# Antibody Fv substitutions against an avian Kazal-like domain-containing protein

Target, a Kazal-like domain-containing protein from birds: QSASPKAACGNYDIRKGCTKNFDPVCGTDSVLYGNECLLCVQNMERHTDVRIKNRGMCQEPSPRSSSA

Starting Fv, with heavy (HC) and light (LC) chains each numbered sequentially: VH: EVQLVESGAEVKKPGASVKVSCKASGYTFTDYFMHWVRQAPGQRLEWMGWIAIEYGQTKYSQKFQDRVTITRDTSASTAYMELSSLRSEDTAIYYCARDNIPPFKKTKDSSGVGLKYWGQGTLVTVSS VL: QSALTQPASVSGSPGQSITISCTGTSSDIGGYMSDSWFQQHPGKAPKLMLYDDSKRPSGVSSRFSGSKSGNTASLTISGLQAEDEADYYCSSIYAGMDLVFGGGTKLTVL

Predicted complex (target, then binder):
């Protein structure tokens, strides 16, 4: 995909903190975030501009086991 | 009930690798993350990494990322942690631990890391 | 990549209450995910006592309670008993799902 959706960080008031729900997003840095709000908080605290690469996990489910 | 049973103690020489297994039972193995945590004698707990079992996705502690590999075999309900290039300071008890959070189900009460279930620990001794 | 600071030791008498603190170095504790607390007796695996800052798993006594204010999480044990003598670890998770443990606190019961 040529463009990543942006996190809607303007919808979150970081002074209130984030909800504690696990609703993961994968950032454009390939990092799994616990939810979108947490990605936004980290952007503000670390002065970064990580966007959402995809909602959910960073990898697709794998039907094969890894090497044992 | 939920059980995590780890493989037996290991004695290794510096430079070798060790692979510890963690066989899970009593729950749907693929629904959860599995963590690996170690503790050297008399020392603090150290988180090594996790694997999201269904996806095979991992996250490693920066300290261990160059030497640790976490895998799983879903048909055997078993997770594995392999640590390479062993040194004497890698002598420790290695634990697997499952968190409370099913990564694919939304609940308001499952946002935090709650490592409720732990294996019995595997002692790995690295000596010349 | 945050450090969690705990006192090295605390002590109390049977029946008293004690509090163990766990302080992060930035907004890592205060701004995102939850804290957990673990009890560890010698030779045993850690036992989860609290998660999500203050929730108790089933089977954990209500004598154990938790709270969080700013960058500091606290574990309070009321009605101290001899079996509470153990090492206690806090943990927290970053927004990027890294987990960190505190250095541990040895609780001595007189």
């Amino acid at each position: 995909q040529s463009a990543s959706p942006k996190a809607a960080c303007g919808n979150y008031d970081i002074r209130k903190g984030c909800t504690k729900n696990f609703d993961p997003v994968c950032g454009t840095d390939s990092v799994l975030y616990g939810n979108e709000c947490l990605l936004c908080v980290q952007n503000m605290e670390r002065h970064t501009d990580v966007r959402i690469k995809n909602r959910g996990m960073c990898q697709e489910p794998s039907p094969r086991s890894s090497s044992a | 009930e939920v059980q995590l049973v780890e493989s037996g103690a290991e004695v290794k020489k510096p430079g070798a690798s060790v692979k510890v297994s963690c066989k899970a039972s009593g729950y749907t193995f693929t629904d959860y993350f599995m963590h690996w945590v170690r503790q050297a004698p008399g020392q603090r707990l150290e988180w090594m990494g996790w694997i999201a079992i269904e996806y095979g996705q991992t996250k490693y502690s920066q300290k261990f990322q160059d030497r640790v590999t976490i895998t799983r075999d879903t048909s055997a309900s078993t997770a594995y942690m392999e640590l390479s290039s062993l040194r004497s300071e890698d002598t420790a008890i290695y634990y697997c631990a499952r968190d409370n959070i099913p990564p694919f189900k939304k609940t308001k009460d499952s946002s935090g890391v709650g490592l409720k279930y732990w294996g019995q620990g595997t002692l790995v001794t690295v000596s010349s | 990549q945050s450090a969690l600071t705990q006192p090295a030791s605390v002590s109390g008498s049977p029946g008293q209450s004690i509090t163990i603190s766990c302080t992060g170095t930035s907004s890592d504790i205060g701004g995102y995910m939850s804290d957990s607390w673990f009890q560890q007796h010698p030779g045993k695996a850690p036992k989860l006592m609290l998660y999500d800052d203050s929730k108790r798993p089933s089977g954990v006594s209500s004598r154990f309670s938790g709270s969080k204010s700013g960058n500091t999480a606290s574990l309070t044990i009321s009605g101290l008993q001899a079996e509470d003598e153990a090492d206690y670890y806090c943990s927290s998770i970053y927004a990027g799902m890294d987990l960190v443990f505190g250095g541990g606190t040895k609780l001595t019961v007189l």

All structures and binding effects described here were computed, not measured.

## Round 1: HC Y55R/LC D53V

Relative to the starting design, the initial reference, HC Y55R/LC D53V was predicted to be deleterious. In CDR-H2, Tyr55 had packed against target Met57, Gln59, Glu60 and Pro61, whereas arginine only grazed Gln59. In CDR-L2, valine could not replace the salt bridge from Asp53 to target Lys20. The pose shifted, and HC Gln57 lost contacts with target Cys58 and Gln59. Either substitution could have been responsible.

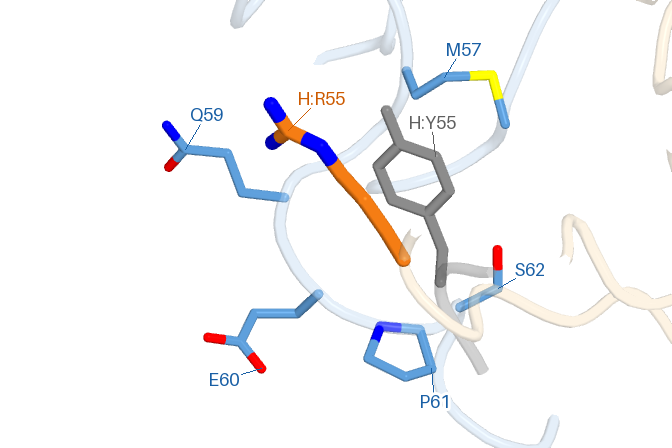
HC Y55R beside target Met57 and Gln59 through Ser62, with the old side chain gray, the new one orange and target residues blue. Here and below, any dashes link polar atoms that lie close in one sampled model; the text goes by what most predictions agree on, which may be fewer bonds.

## Round 2: HC S111Q

The prediction for HC S111Q, in CDR-H3, was neutral. Serine had hydrogen-bonded to the backbone of target Lys20; glutamine bonded to the backbones of Lys20 and Asn21 and also reached Phe22. However, HC Phe33 and Ile101 lost their packing on Phe22, and LC Tyr32 left target Leu38, perhaps cancelling the gain. The reference was unchanged.

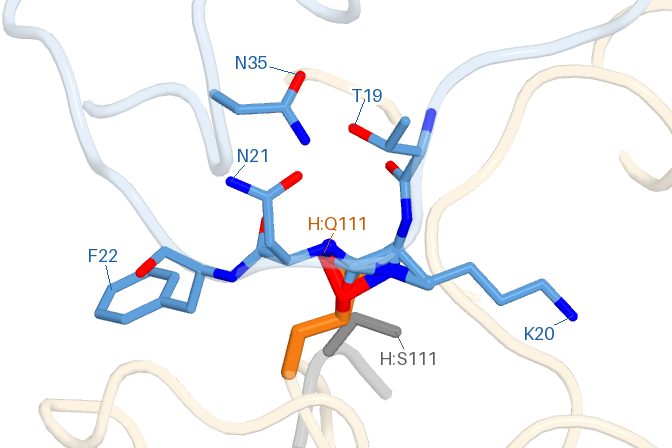
HC S111Q near target Lys20, Asn21 and Phe22.

## Round 3: HC Y55M/S111G

HC Y55M/S111G was computed to be deleterious and was dropped. Flexible methionine found no stable contact where the tyrosine ring had lain. Glycine kept the main-chain hydrogen bond to target Lys20 but gave up serine's side-chain bond and its packing on Lys20 and Asn21. Thinner contact at both sites plausibly explained the result.

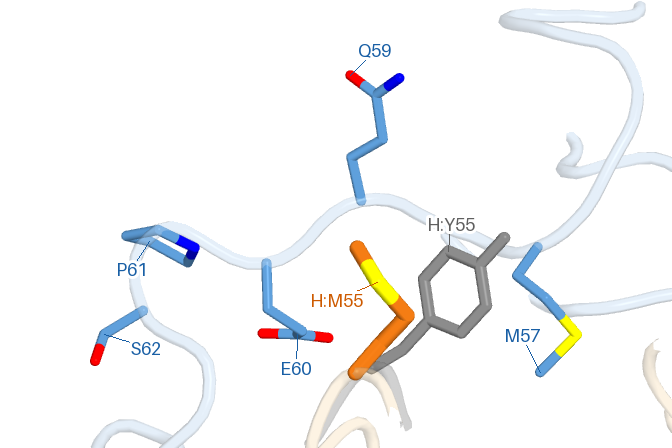
HC Y55M beside target Met57, Gln59, Glu60 and Pro61.

## Round 4: LC Y32P

A deleterious effect was predicted for LC Y32P, so the reference stayed. Tyr32, in CDR-L1, had packed on Leu38 of the target helix. The variant could not be placed reliably, leaving the cause uncertain, although proline's constrained backbone may have distorted the loop.

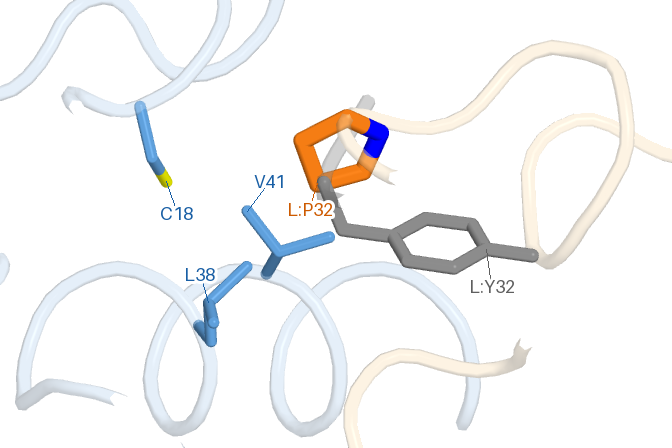
LC Y32P near target Cys18, Leu38 and Val41.

## Round 5: HC Y55V/S110H

HC Y55V/S110H came out neutral in the prediction and was not retained. Valine preserved only the packing on target Met57, while CDR-H3 position 110 remained peripheral, with histidine brushing target Phe22. Unlike arginine and methionine, valine held on to Met57, suggesting that this contact mattered more than aromaticity, though the accompanying substitutions differed.

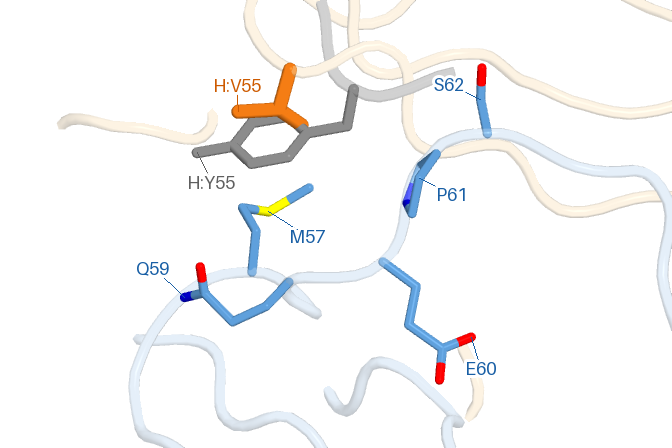
HC Y55V beside target Met57, Gln59, Glu60 and Pro61.

## Round 6: HC P103I/LC A95G

Together, HC P103I/LC A95G were predicted to be neutral, leaving the reference in place. In CDR-H3, isoleucine packed on target Met57 instead of Phe22, and HC Thr107 gained hydrogen bonds to the Phe22 backbone. In CDR-L3, glycine kept the main-chain bond to target Gly34 but lost alanine's packing on Tyr33, Leu38 and Gln42. Gains and losses may have balanced.

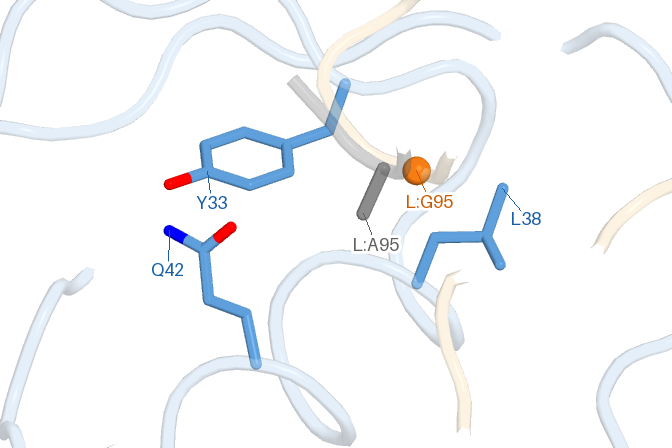
LC A95G facing target Tyr33, Leu38 and Gln42.

## Round 7: HC T107L/LC Y94I

HC T107L/LC Y94I was predicted to be strongly deleterious and was discarded. Thr107 had only skimmed target Asn21 and Phe22, Tyr94 in CDR-L3 had no persistent target contact, and the variant gave no dependable pose. The contacts did not explain the effect; altered support for either loop was a possibility.

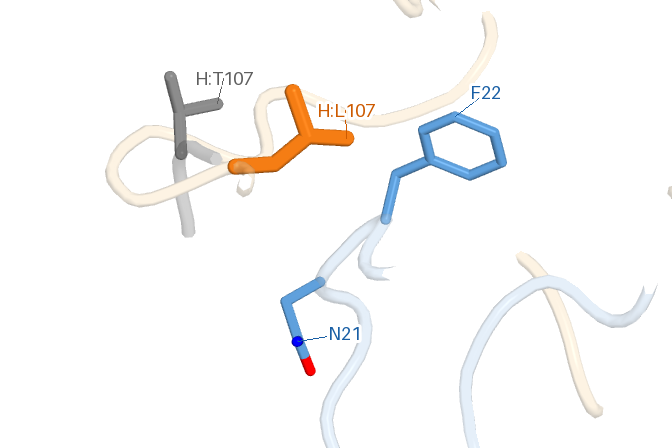
HC T107L, overlaid on the reference pose, near target Asn21 and Phe22.

## Round 8: HC P103L

HC P103L was predicted to be beneficial and became the reference. Leucine touched target Phe22 less than proline had, but HC Thr107 gained a main-chain hydrogen bond to that residue. The same bond had appeared with isoleucine in round 6, so removing proline may have let CDR-H3 settle against the target backbone.

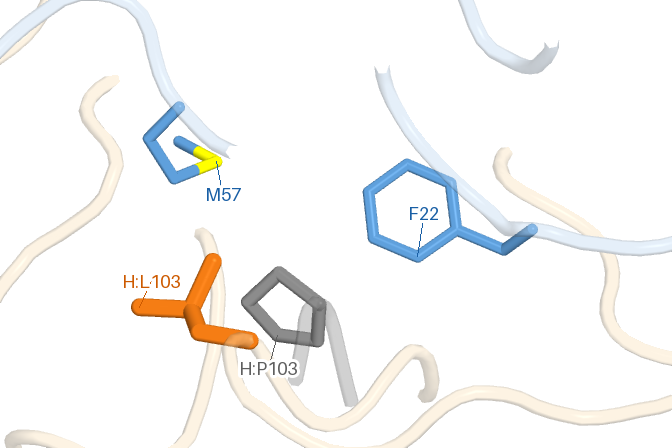
HC P103L near target Phe22 and Met57.

## Round 9: LC M97R

For LC M97R, the predicted effect was strongly deleterious, and the reference stood. Met97 in CDR-L3 had packed against target Phe22, Leu32, Tyr33 and Gly34. No trustworthy pose emerged with arginine, whose charge was probably costly to bury in this largely nonpolar patch.

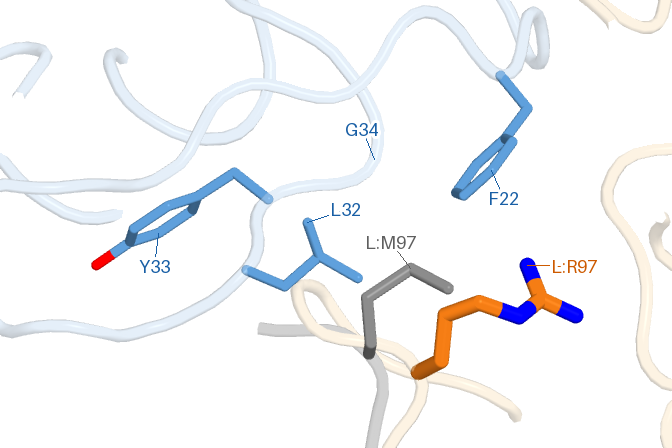
LC M97R by target Phe22, Leu32, Tyr33 and Gly34.

## Round 10: HC Q57D/LC G31K

The modelled effect of HC Q57D/LC G31K was neutral, and neither was kept. Like glutamine, aspartate packed on target Cys58 and Gln59 and hydrogen-bonded to the backbone there, suggesting that either polar group could serve. In CDR-L1, Gly31 had lightly touched target Leu38 and Val41, and lysine found no lasting partner.

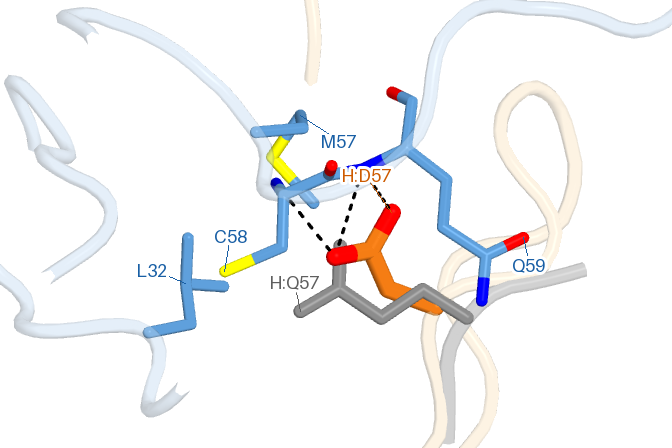
HC Q57D near target Leu32, Met57, Cys58 and Gln59.

## Round 11: LC A95H

LC A95H was predicted to be deleterious and was set aside. Histidine still packed on target Leu38 and Gln42 and hydrogen-bonded to Gln42, but lost alanine's contact with Tyr33 and its main-chain bond to Gly34. Glycine had preserved that bond, suggesting that a small residue was needed for the backbones to meet.

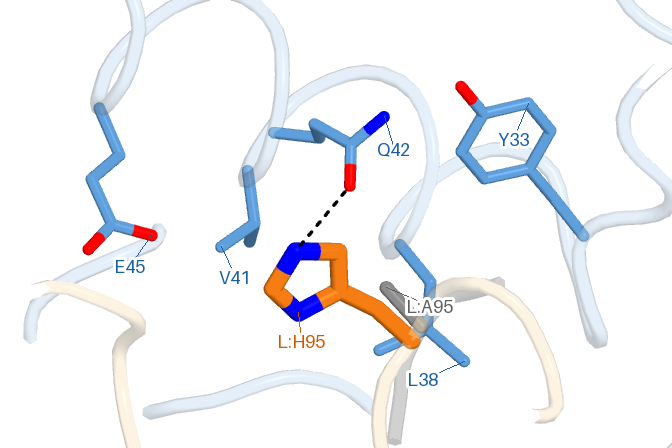
LC A95H facing target Tyr33, Leu38, Val41, Gln42 and Glu45.

## Round 12: LC Y32N

With LC Y32N, the prediction was neutral and the reference remained. Tyrosine had only brushed target Leu38 in this reference, while asparagine's backbone hydrogen-bonded to target Lys20. LC Ser26 gained a bond to target Glu45 as some HC contacts faded. The ring appeared dispensable, pointing to proline itself as the likely problem in round 4.

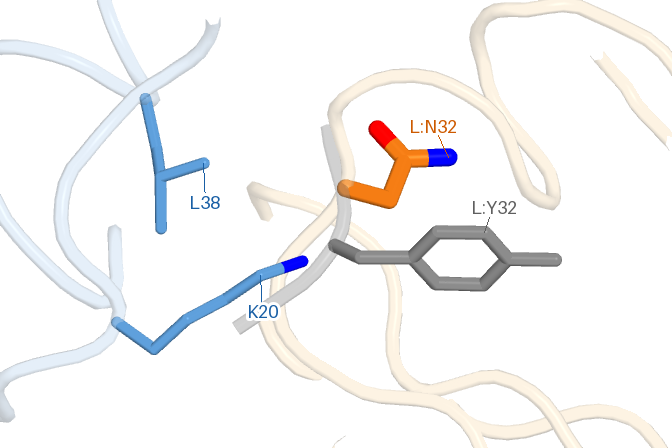
LC Y32N near target Lys20 and Leu38.

## Round 13: HC T107F/S110E

HC T107F/S110E was computed to be neutral and was not carried forward. Phenylalanine traded the main-chain bond to target Phe22 for packing on it, glutamate lost serine's marginal contacts, and HC Lys106 lost its salt bridge to target Asp23. The new packing may have compensated. Tolerance of phenylalanine argued against bulk at 107 alone explaining round 7.

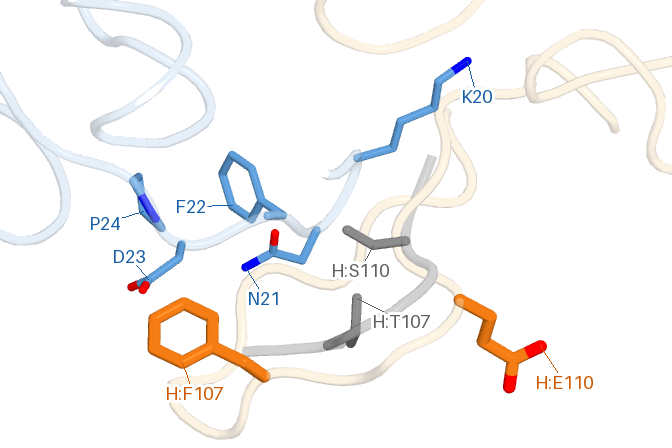
HC T107F/S110E along target Lys20 through Pro24.

## Round 14: HC G112H/LC G31Y

A beneficial effect was predicted for HC G112H/LC G31Y, which became the reference. Neither glycine nor histidine at CDR-H3 position 112 held a stable target contact. Tyr31, however, packed on target Val41, Gln42 and Glu45, covering helix surface that glycine could not. It was the likelier contributor, although the two were not separated.

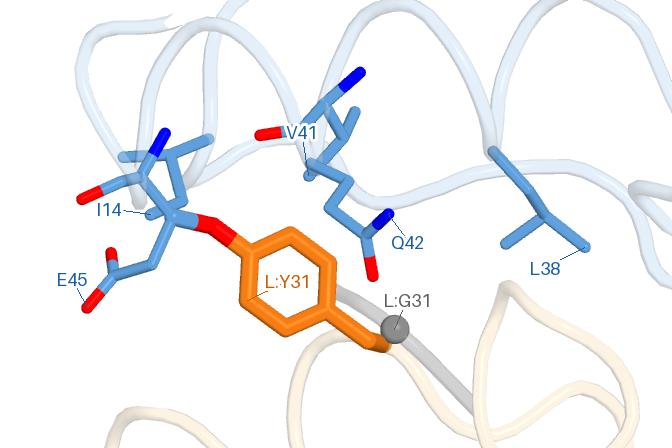
LC G31Y near target Ile14, Leu38, Val41, Gln42 and Glu45.

## Round 15: LC M33L/G96R

LC M33L/G96R was predicted to be beneficial and was adopted. In CDR-L1, leucine kept methionine's packing on target Gly34 and Leu38 and added Lys20. In CDR-L3, Gly96 had made only glancing contacts; arginine formed a salt bridge with target Asp29, hydrogen-bonded to Tyr33 and packed on Val31, Tyr33 and Gln42. Having an acidic partner probably offset its proximity to target Arg46, but neither substitution was tested alone.

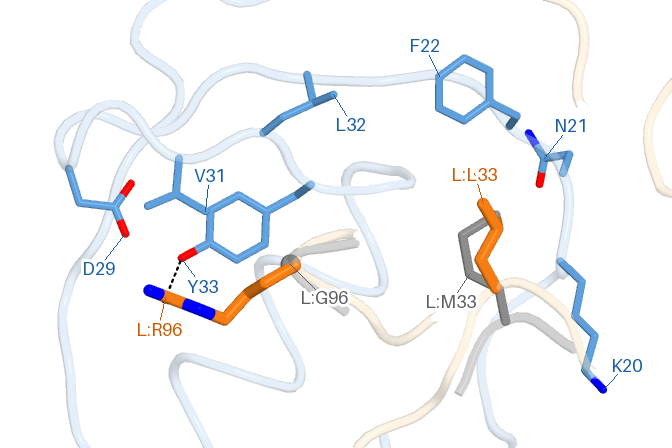
LC M33L/G96R with target Lys20, Phe22, Asp29, Val31, Leu32 and Tyr33.

## The resulting design

The best design carried HC P103L/G112H and LC G31Y/M33L/G96R: VH: EVQLVESGAEVKKPGASVKVSCKASGYTFTDYFMHWVRQAPGQRLEWMGWIAIEYGQTKYSQKFQDRVTITRDTSASTAYMELSSLRSEDTAIYYCARDNIPLFKKTKDSSHVGLKYWGQGTLVTVSS VL: QSALTQPASVSGSPGQSITISCTGTSSDIGYYLSDSWFQQHPGKAPKLMLYDDSKRPSGVSSRFSGSKSGNTASLTISGLQAEDEADYYCSSIYARMDLVFGGGTKLTVL

Its predicted binding was far better than that of the starting design, with moderate confidence in the interface. In this model, HC Leu103 packed on target Met57, HC His112 hydrogen-bonded to the target Lys20 backbone, and LC Tyr31 lay against target Ile14 and Val41.

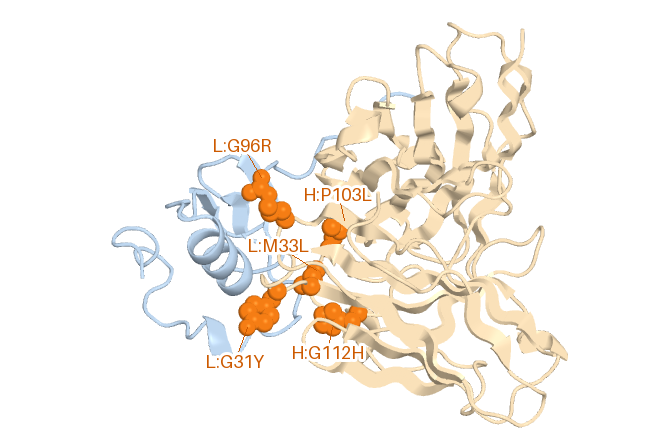
The final complex, with the target pale blue, the binder pale orange and substituted side chains as orange spheres.

## What the target wants from a binder

The predictions favored nonpolar cover for target Phe22, Leu32 and Met57, supplied by LC Met97 and HC Phe33, Trp50, Tyr55 and Leu103. Along the target helix, they favored designs with an aromatic at LC 31 and leucine at LC 33. A small residue at LC 95 preserved the backbone bond to target Gly34, and a polar one at HC 57 engaged the target Cys58–Gln59 backbone. Charges appeared to fit where they had partners: LC Arg96 with target Asp29, and LC Asp53 with target Lys20.

The predictions disfavored arginine at LC 97, histidine at LC 95 and proline at LC 32, and preferred leucine to proline at HC 103. Less certainly, because these came in pairs, they argued against losing the target Met57 contact at HC 55 and against combining HC T107L with LC Y94I.